Student: The target is a carboxypeptidase family protein from Actinomycetes.

Target sequence: MLGIVRRSALAGALAMSLAVATVGFAPPSAAATPPYGLLKLVFRCAHVGSVSVKVVGPGVAASARDDNGTHYFRGRPGAYRVKRLANGRIAPRSRLIQIPKFSTRTVNVCSLKWPGRP

Starting nanobody, numbered sequentially along the chain: QLQLVESGGGLVQPGGSLRLSCEASGFTLSTYDMAWYRQAPGKQRELVAFISRRGDPDYADSVKGRFTISRDNAKNTVYLQMNSLRPEDTAIYYCAKLDPTSPGIFREYWGKGTPVTVSS

A model of the two together, with the target as the first chain:
Amino acid sequence: MLGIVRRSALAGALAMSLAVATVGFAPPSAAATPPYGLLKLVFRCAHVGSVSVKVVGPGVAASARDDNGTHYFRGRPGAYRVKRLANGRIAPRSRLIQIPKFSTRTVNVCSLKWPGRP
Amino acid sequence: QLQLVESGGGLVQPGGSLRLSCEASGFTLSTYDMAWYRQAPGKQRELVAFISRRGDPDYADSVKGRFTISRDNAKNTVYLQMNSLRPEDTAIYYCAKLDPTSPGIFREYWGKGTPVTVSS
Repeated sequence: MLGIVRRSALAGALAMSLAVATVGFAPPSAAATPPYGLLKLVFRCAHVGSVSVKVVGPGVAASARDDNGTHYFRGRPGAYRVKRLANGRIAPRSRLIQIPKFSTRTVNVCSLKWPGRP
Repeated sequence: QLQLVESGGGLVQPGGSLRLSCEASGFTLSTYDMAWYRQAPGKQRELVAFISRRGDPDYADSVKGRFTISRDNAKNTVYLQMNSLRPEDTAIYYCAKLDPTSPGIFREYWGKGTPVTVSS
């Protein structure tokens, strides 16, 4: 006649849950480094002259200006807003570009076929 | 003057191995994140391996399990061990200094690279 033996089985199950929640979970390291994305800005601007670009992304803002050349912008993976400024010969444009980790995205700065808005 | 000098590339058969080295001069390696990029003919330069200043590595999916990045701060050098090489790994490999406190907005500092050719 084993009546009610309220035993440690219930406590054991709860202890396992707590142990998994506290011990088996490794928090993300604060020093874990997201792999960078790379934005390649190509300035082929002979038809319009020097053009300025502003780039705004995750925790970063930067600019570049050129008439002929290539600029690499490196930052955290995420959404980047690339703004081409007017210079009197080319219209201003703005576009949103997703740059995943380990990825390179290219913008031809002086292209007349930018899909963005001013 | 700041320099990154890549070495250790060459011609290797598929399935072979190479160890690339990147020796830094003019700056202290231990304060920077470091990376290997590669560029195949007609393709864009891509990040393939990364190592934080604390020694935490990360890899592009195309090289995971085959490539190992490491750093030796005492020798001011970063390594890329490349195993099980495939023809699609054929590229010029570049070492890069990555400043974790700066967004790196202008032209990246690049070495001359070291060519790797995987061909039977």

All structures and binding effects here are predicted by computation rather than measured.

What happens with P100Y, G104F and E108L in the binder's CDR3?

Tutor: This design is predicted to bind better. P100 only grazes target Y36, whereas Y100 rests against target F25 and hydrogen-bonds to R74. Where glycine offered little contact, F104 meets target P28, A31, V60, A62 and F73, and its backbone pairs with that of R74. L108 trades a salt bridge to target R74 for contact with Y72, and binder D33 takes over the bridge. The binder shifts, losing framework contacts with target T104 and T106. Added nonpolar packing plausibly helps, though no replacement can be credited alone. All three enter the parent sequence, on which designs are built.

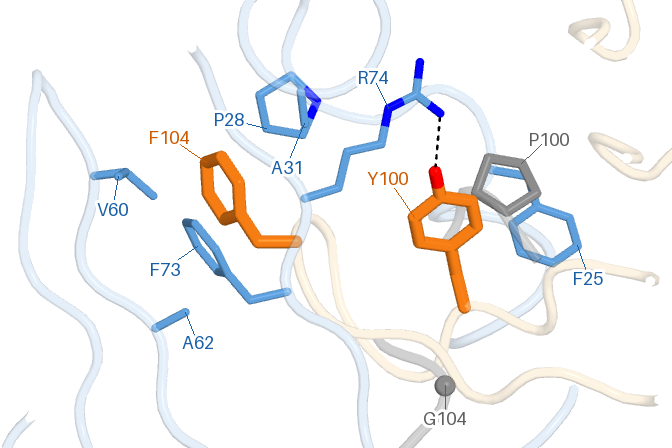
G104F and P100Y near target F25, V60, F73 and R74, with the old binder overlaid on the new pose, old side chains gray, new ones orange and target residues blue. The close-ups each come from a single predicted structure, whose polar contacts are dashed; the text counts only contacts that most of the models share.

Student: What about P103F with I105N in the same loop?

Tutor: Predicted binding is much weaker. In the parent sequence, P103 touches target P28, and I105 lies against target A62, H71 and F73. The variant cannot be placed reliably, so its contacts are unknown. Polar asparagine may suit that largely nonpolar patch poorly, and losing proline may loosen the loop.

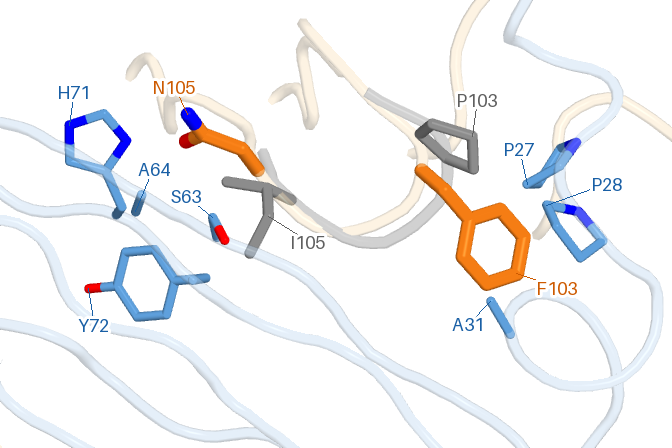
I105N and P103F overlaid on the earlier pose, near target P28, A64 and H71.

Student: And R107H alone?

Tutor: The predicted effect is strongly negative. Binder R107 forms a salt bridge with target D66 and leans on H71, while the histidine design has no dependable pose. Histidine is shorter and mostly uncharged, so the position probably needs reach, positive charge or both.

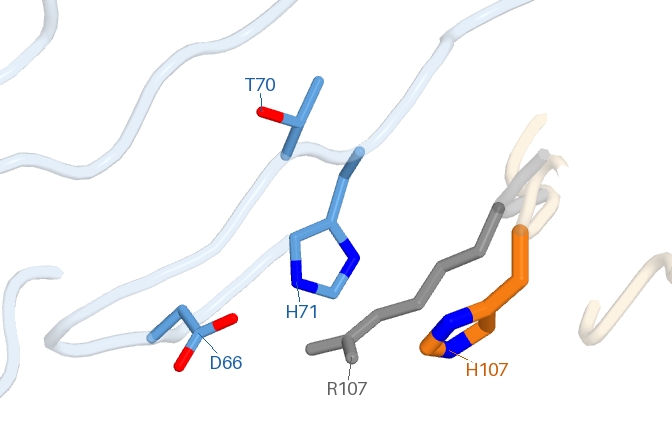
R107H overlaid on the earlier pose, beside target D66, T70 and H71.

Student: How do Y59V and F106V fare?

Tutor: Predicted affinity is far lower. Y59, in CDR2, only brushes target F102, but F106 contacts target L38, Y72 and R74 and makes a backbone hydrogen bond with Y72. No trustworthy arrangement emerges with the valines. Losing the ring at 106 is a plausible cause, although Y59V could contribute.

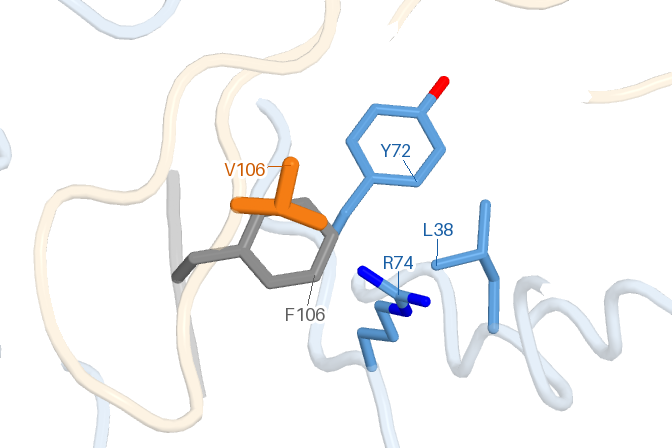
F106V with target L38, Y72 and R74.

Student: What does Y32M do in CDR1?

Tutor: Predicted binding is essentially unchanged. Neither side chain keeps a steady contact with the target, which may explain the tolerance. The binder shifts and its F50 leaves target Y36. The parent sequence keeps Y32.

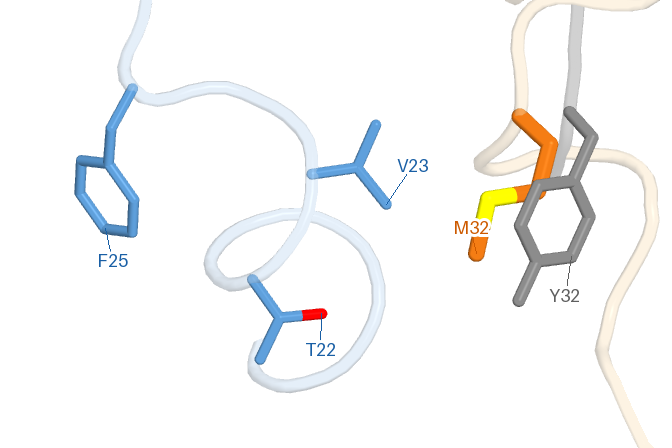
Y32M with target T22, V23 and F25.

Student: Suppose D33G comes with Y100M?

Tutor: That design is predicted to bind much worse. Both original residues engage target R74, D33 through a salt bridge and Y100 through a hydrogen bond. The variant's placement is uncertain, but glycine has no carboxylate and methionine no hydroxyl, so the arginine presumably loses two partners at once.

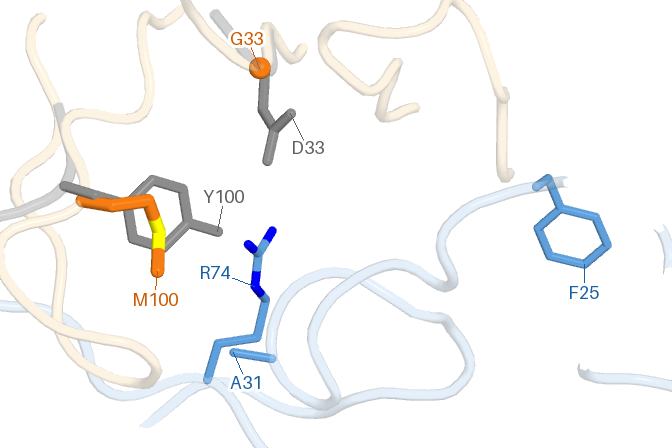
Y100M and D33G with target F25, A31 and R74.

Student: What about D58E, F106Y and L108W together?

Tutor: The modelled interface deteriorates sharply. In the parent sequence, D58 sits against target P34 and F102, while F106 and L108 both touch target Y72. Every replacement adds bulk, so crowding is possible, but without a reliable pose the responsibility cannot be assigned.

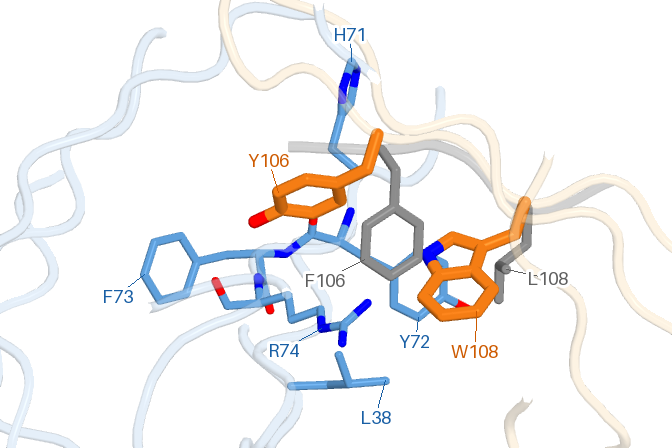
F106Y and L108W overlaid on the earlier pose, near target L38, Y72 and R74.

Student: And I105Y by itself?

Tutor: Predicted binding is far weaker. Isoleucine fits against target A62, H71 and F73, whereas the tyrosine design finds no convincing placement. Since this is the only replacement, it suggests that the patch cannot accommodate a large, rigid ring with a polar tip.

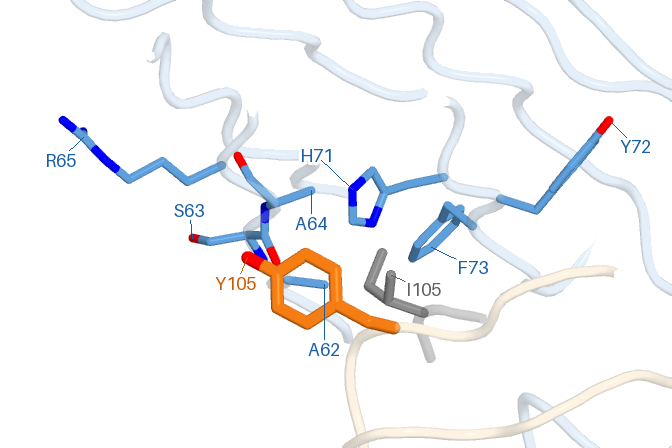
I105Y overlaid on the earlier pose, among target A62, A64, H71 and F73.

Student: What comes of T101E?

Tutor: The predicted effect is positive. Binder T101 has no lasting target contact, but E101 hydrogen-bonds to target H71, which loses its contact with binder I105. The longer side chain apparently brings an acceptor within reach of the histidine. E101 joins the parent sequence.

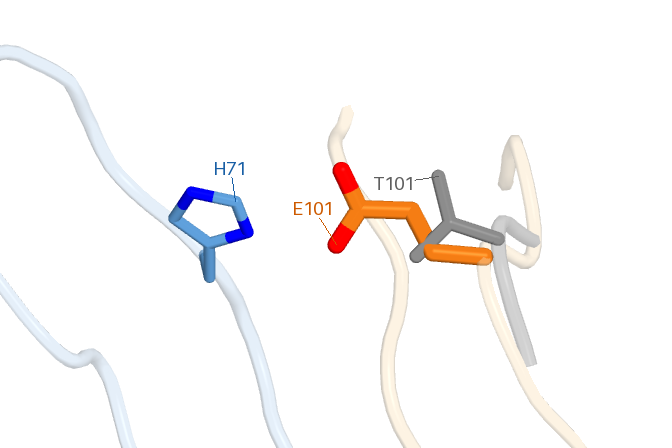
T101E beside target H71.

Student: How about P57A with L98F?

Tutor: Predicted affinity is higher, and both are carried forward. Their own contacts do not explain it: neither residue at binder position 57 steadily touches the target, and F98 lacks even the glancing contact L98 makes with target R74. Binder F106 gains contact with target F73, so an indirect adjustment of the loops is possible.

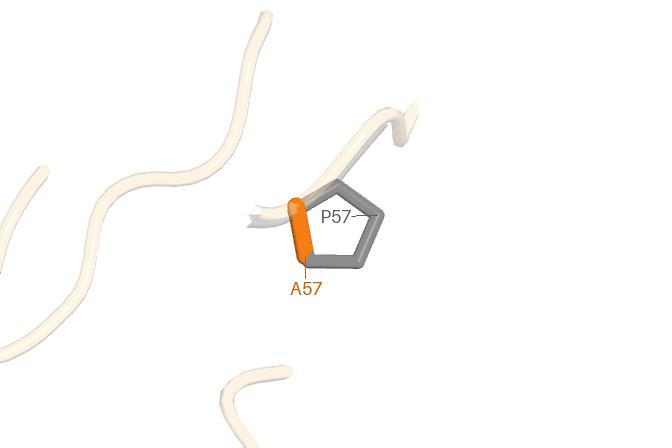
P57A with the old binder overlaid on the new pose and no target residue close enough to draw.

Student: What do D58G and R107K do?

Tutor: Predicted affinity stays about level, so neither is kept. D58's contact with target F102 gives way to a faint one between G58 and target P34. K107 hydrogen-bonds to the backbone of target T70, in place of arginine's links to D66 and H71. As the pose shifts, binder F98 meets target R74, and binder F106 leaves target L38 and F73. The D66 salt bridge thus seems dispensable here, with a long, positive side chain still at 107.

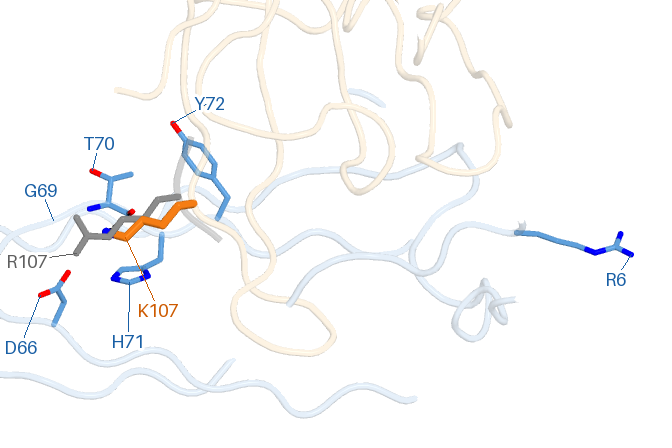
R107K with target D66, T70 and H71.

Student: And E101V with L108V?

Tutor: This design is predicted to bind worse. V108 still touches target Y72, but V101 cannot hydrogen-bond to target H71 and merely skims it, A21 and F25. A salt bridge between binder D61 and target K101 also disappears. The lost polar links may outweigh some new packing elsewhere, though the two replacements are not separated.

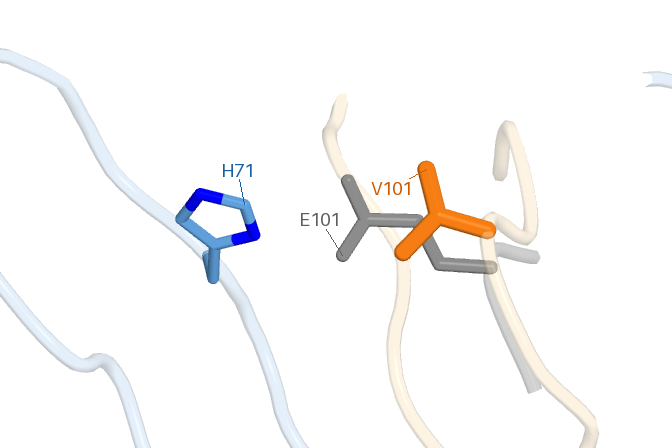
E101V beside target H71, with the old binder overlaid on the new pose.

Student: What happens with D58F, Y59L and I105Y?

Tutor: The predicted effect is heavily negative. In the parent sequence, D58 and, marginally, Y59 touch target F102, while I105 contacts target A62, S63 and F73. The new contacts cannot be determined. I105Y alone has a similarly large effect in the earlier background, making it the likeliest cause.

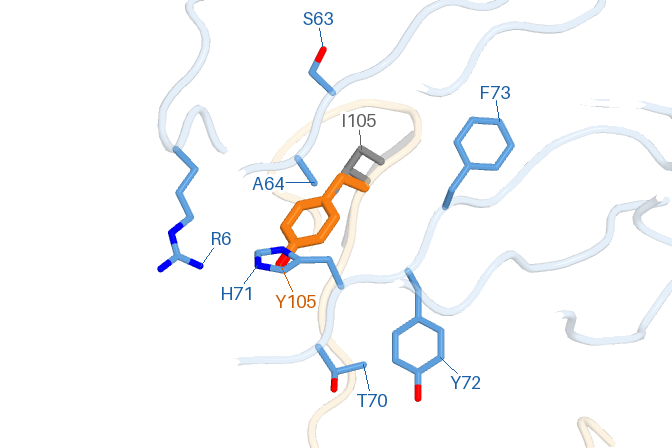
I105Y overlaid on the earlier pose, near target S63, A64, H71 and F73.

Student: How does D58S with I105M compare?

Tutor: Predicted binding is weaker. S58 touches target P34 instead of F102. M105 retains isoleucine's partners and adds target L41, A64 and Y72, yet binder D61 loses its bridge to target K101 and binder F106 leaves target F73. More contacts at one position need not help overall. Methionine's flexibility may carry a cost, or the serine may be responsible.

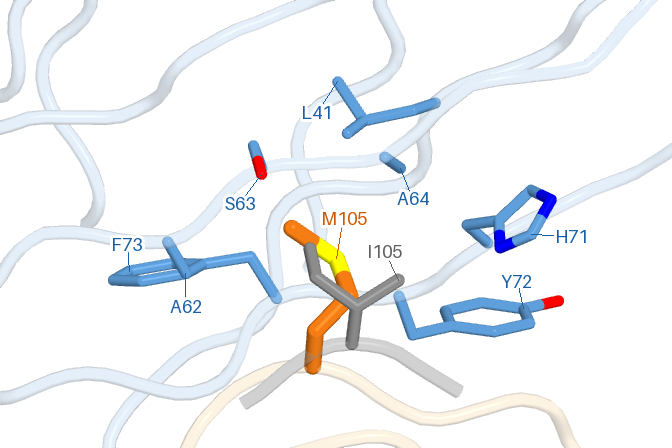
I105M among target L41, A62, A64, Y72 and F73.

Student: What about Y100D?

Tutor: The modelled interface is about as good as before. A salt bridge to target R74 replaces tyrosine's hydrogen bond, but the pose shifts and brings binder R53 near that same arginine. Repulsion between them may offset the gain. Y100 stays.

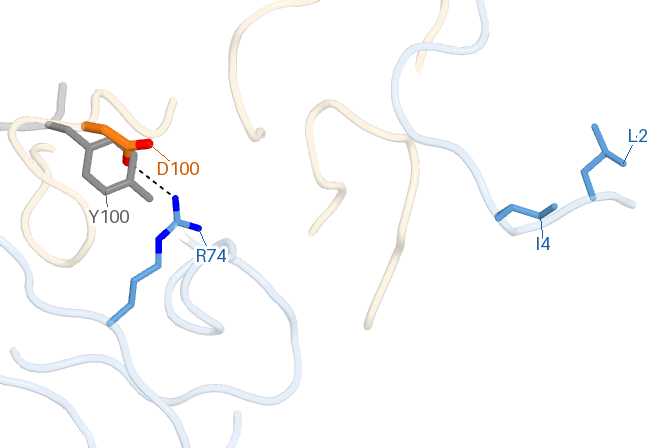
Y100D with target L2, I4 and R74.

Student: And I105L with F106Y?

Tutor: The modelled interface improves, and both are kept. L105 holds on to target A62, S63 and F73 and adds A64. Y106 preserves the backbone bond with target Y72 and the packing against R74, gives up L38 and F73, and gains a hydrogen bond to R74. In the shifted pose, binder Y100 loses its bond to that arginine, while binder F98 settles against it and binder F50 reaches target F102. Leucine's shape, tyrosine's hydroxyl or both may account for the gain.

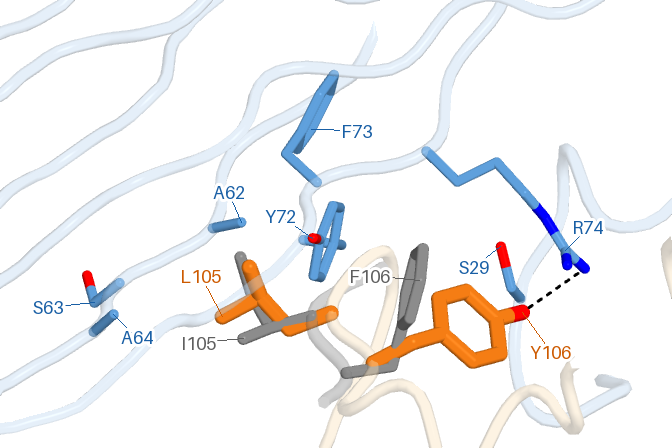
I105L and F106Y with target A62, S63, A64, Y72, F73 and R74.

Student: Which design comes out best overall?

Tutor: This last one, which is predicted to bind far better than the start, with a confidently modelled interface. It carries P57A, L98F, P100Y, T101E, G104F, I105L, F106Y and E108L.

Final sequence: QLQLVESGGGLVQPGGSLRLSCEASGFTLSTYDMAWYRQAPGKQRELVAFISRRGDADYADSVKGRFTISRDNAKNTVYLQMNSLRPEDTAIYYCAKFDYESPFLYRLYWGKGTPVTVSS

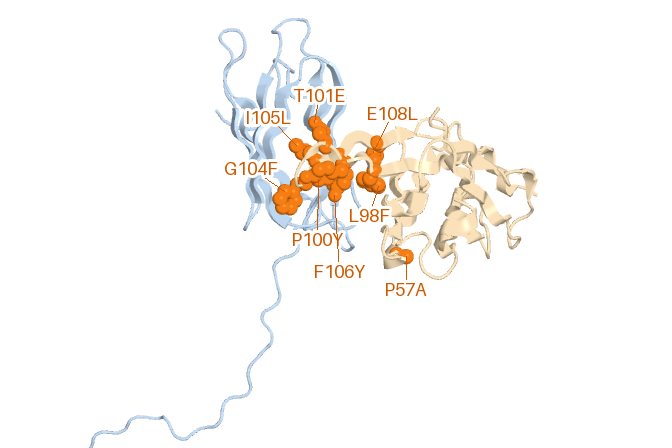
The whole final complex, with the target pale blue, the binder pale orange and side chains that differ from the start as orange spheres.

Student: So what does this target want from a binder?

Tutor: The predictions favor a CDR3 lying along the target strand from T70 to R74, with backbone hydrogen bonds from binder positions 104 and 106. They favor aromatic rings at both, a compact aliphatic residue such as leucine or isoleucine at 105, and leucine at 108 against target Y72. Glutamate at 101 suits target H71, and a long, positive side chain at 107 suits the area around target D66 and T70.

Target R74 is the hub, met by the charge of binder D33, a hydrogen bond from Y106 and the rings of F50 and F98. Binder L47, F50 and D58 cover the neighbouring patch of target P34, Y36 and F102. Binder position 32 tolerates methionine, and 100 tolerates aspartate.

The clearest things to avoid are tyrosine at 105 and histidine at 107. With less certainty, because the replacements come in combinations, the predictions also disfavor asparagine or methionine at 105, valine at 101 or 106, and stripping target R74 of its polar partners.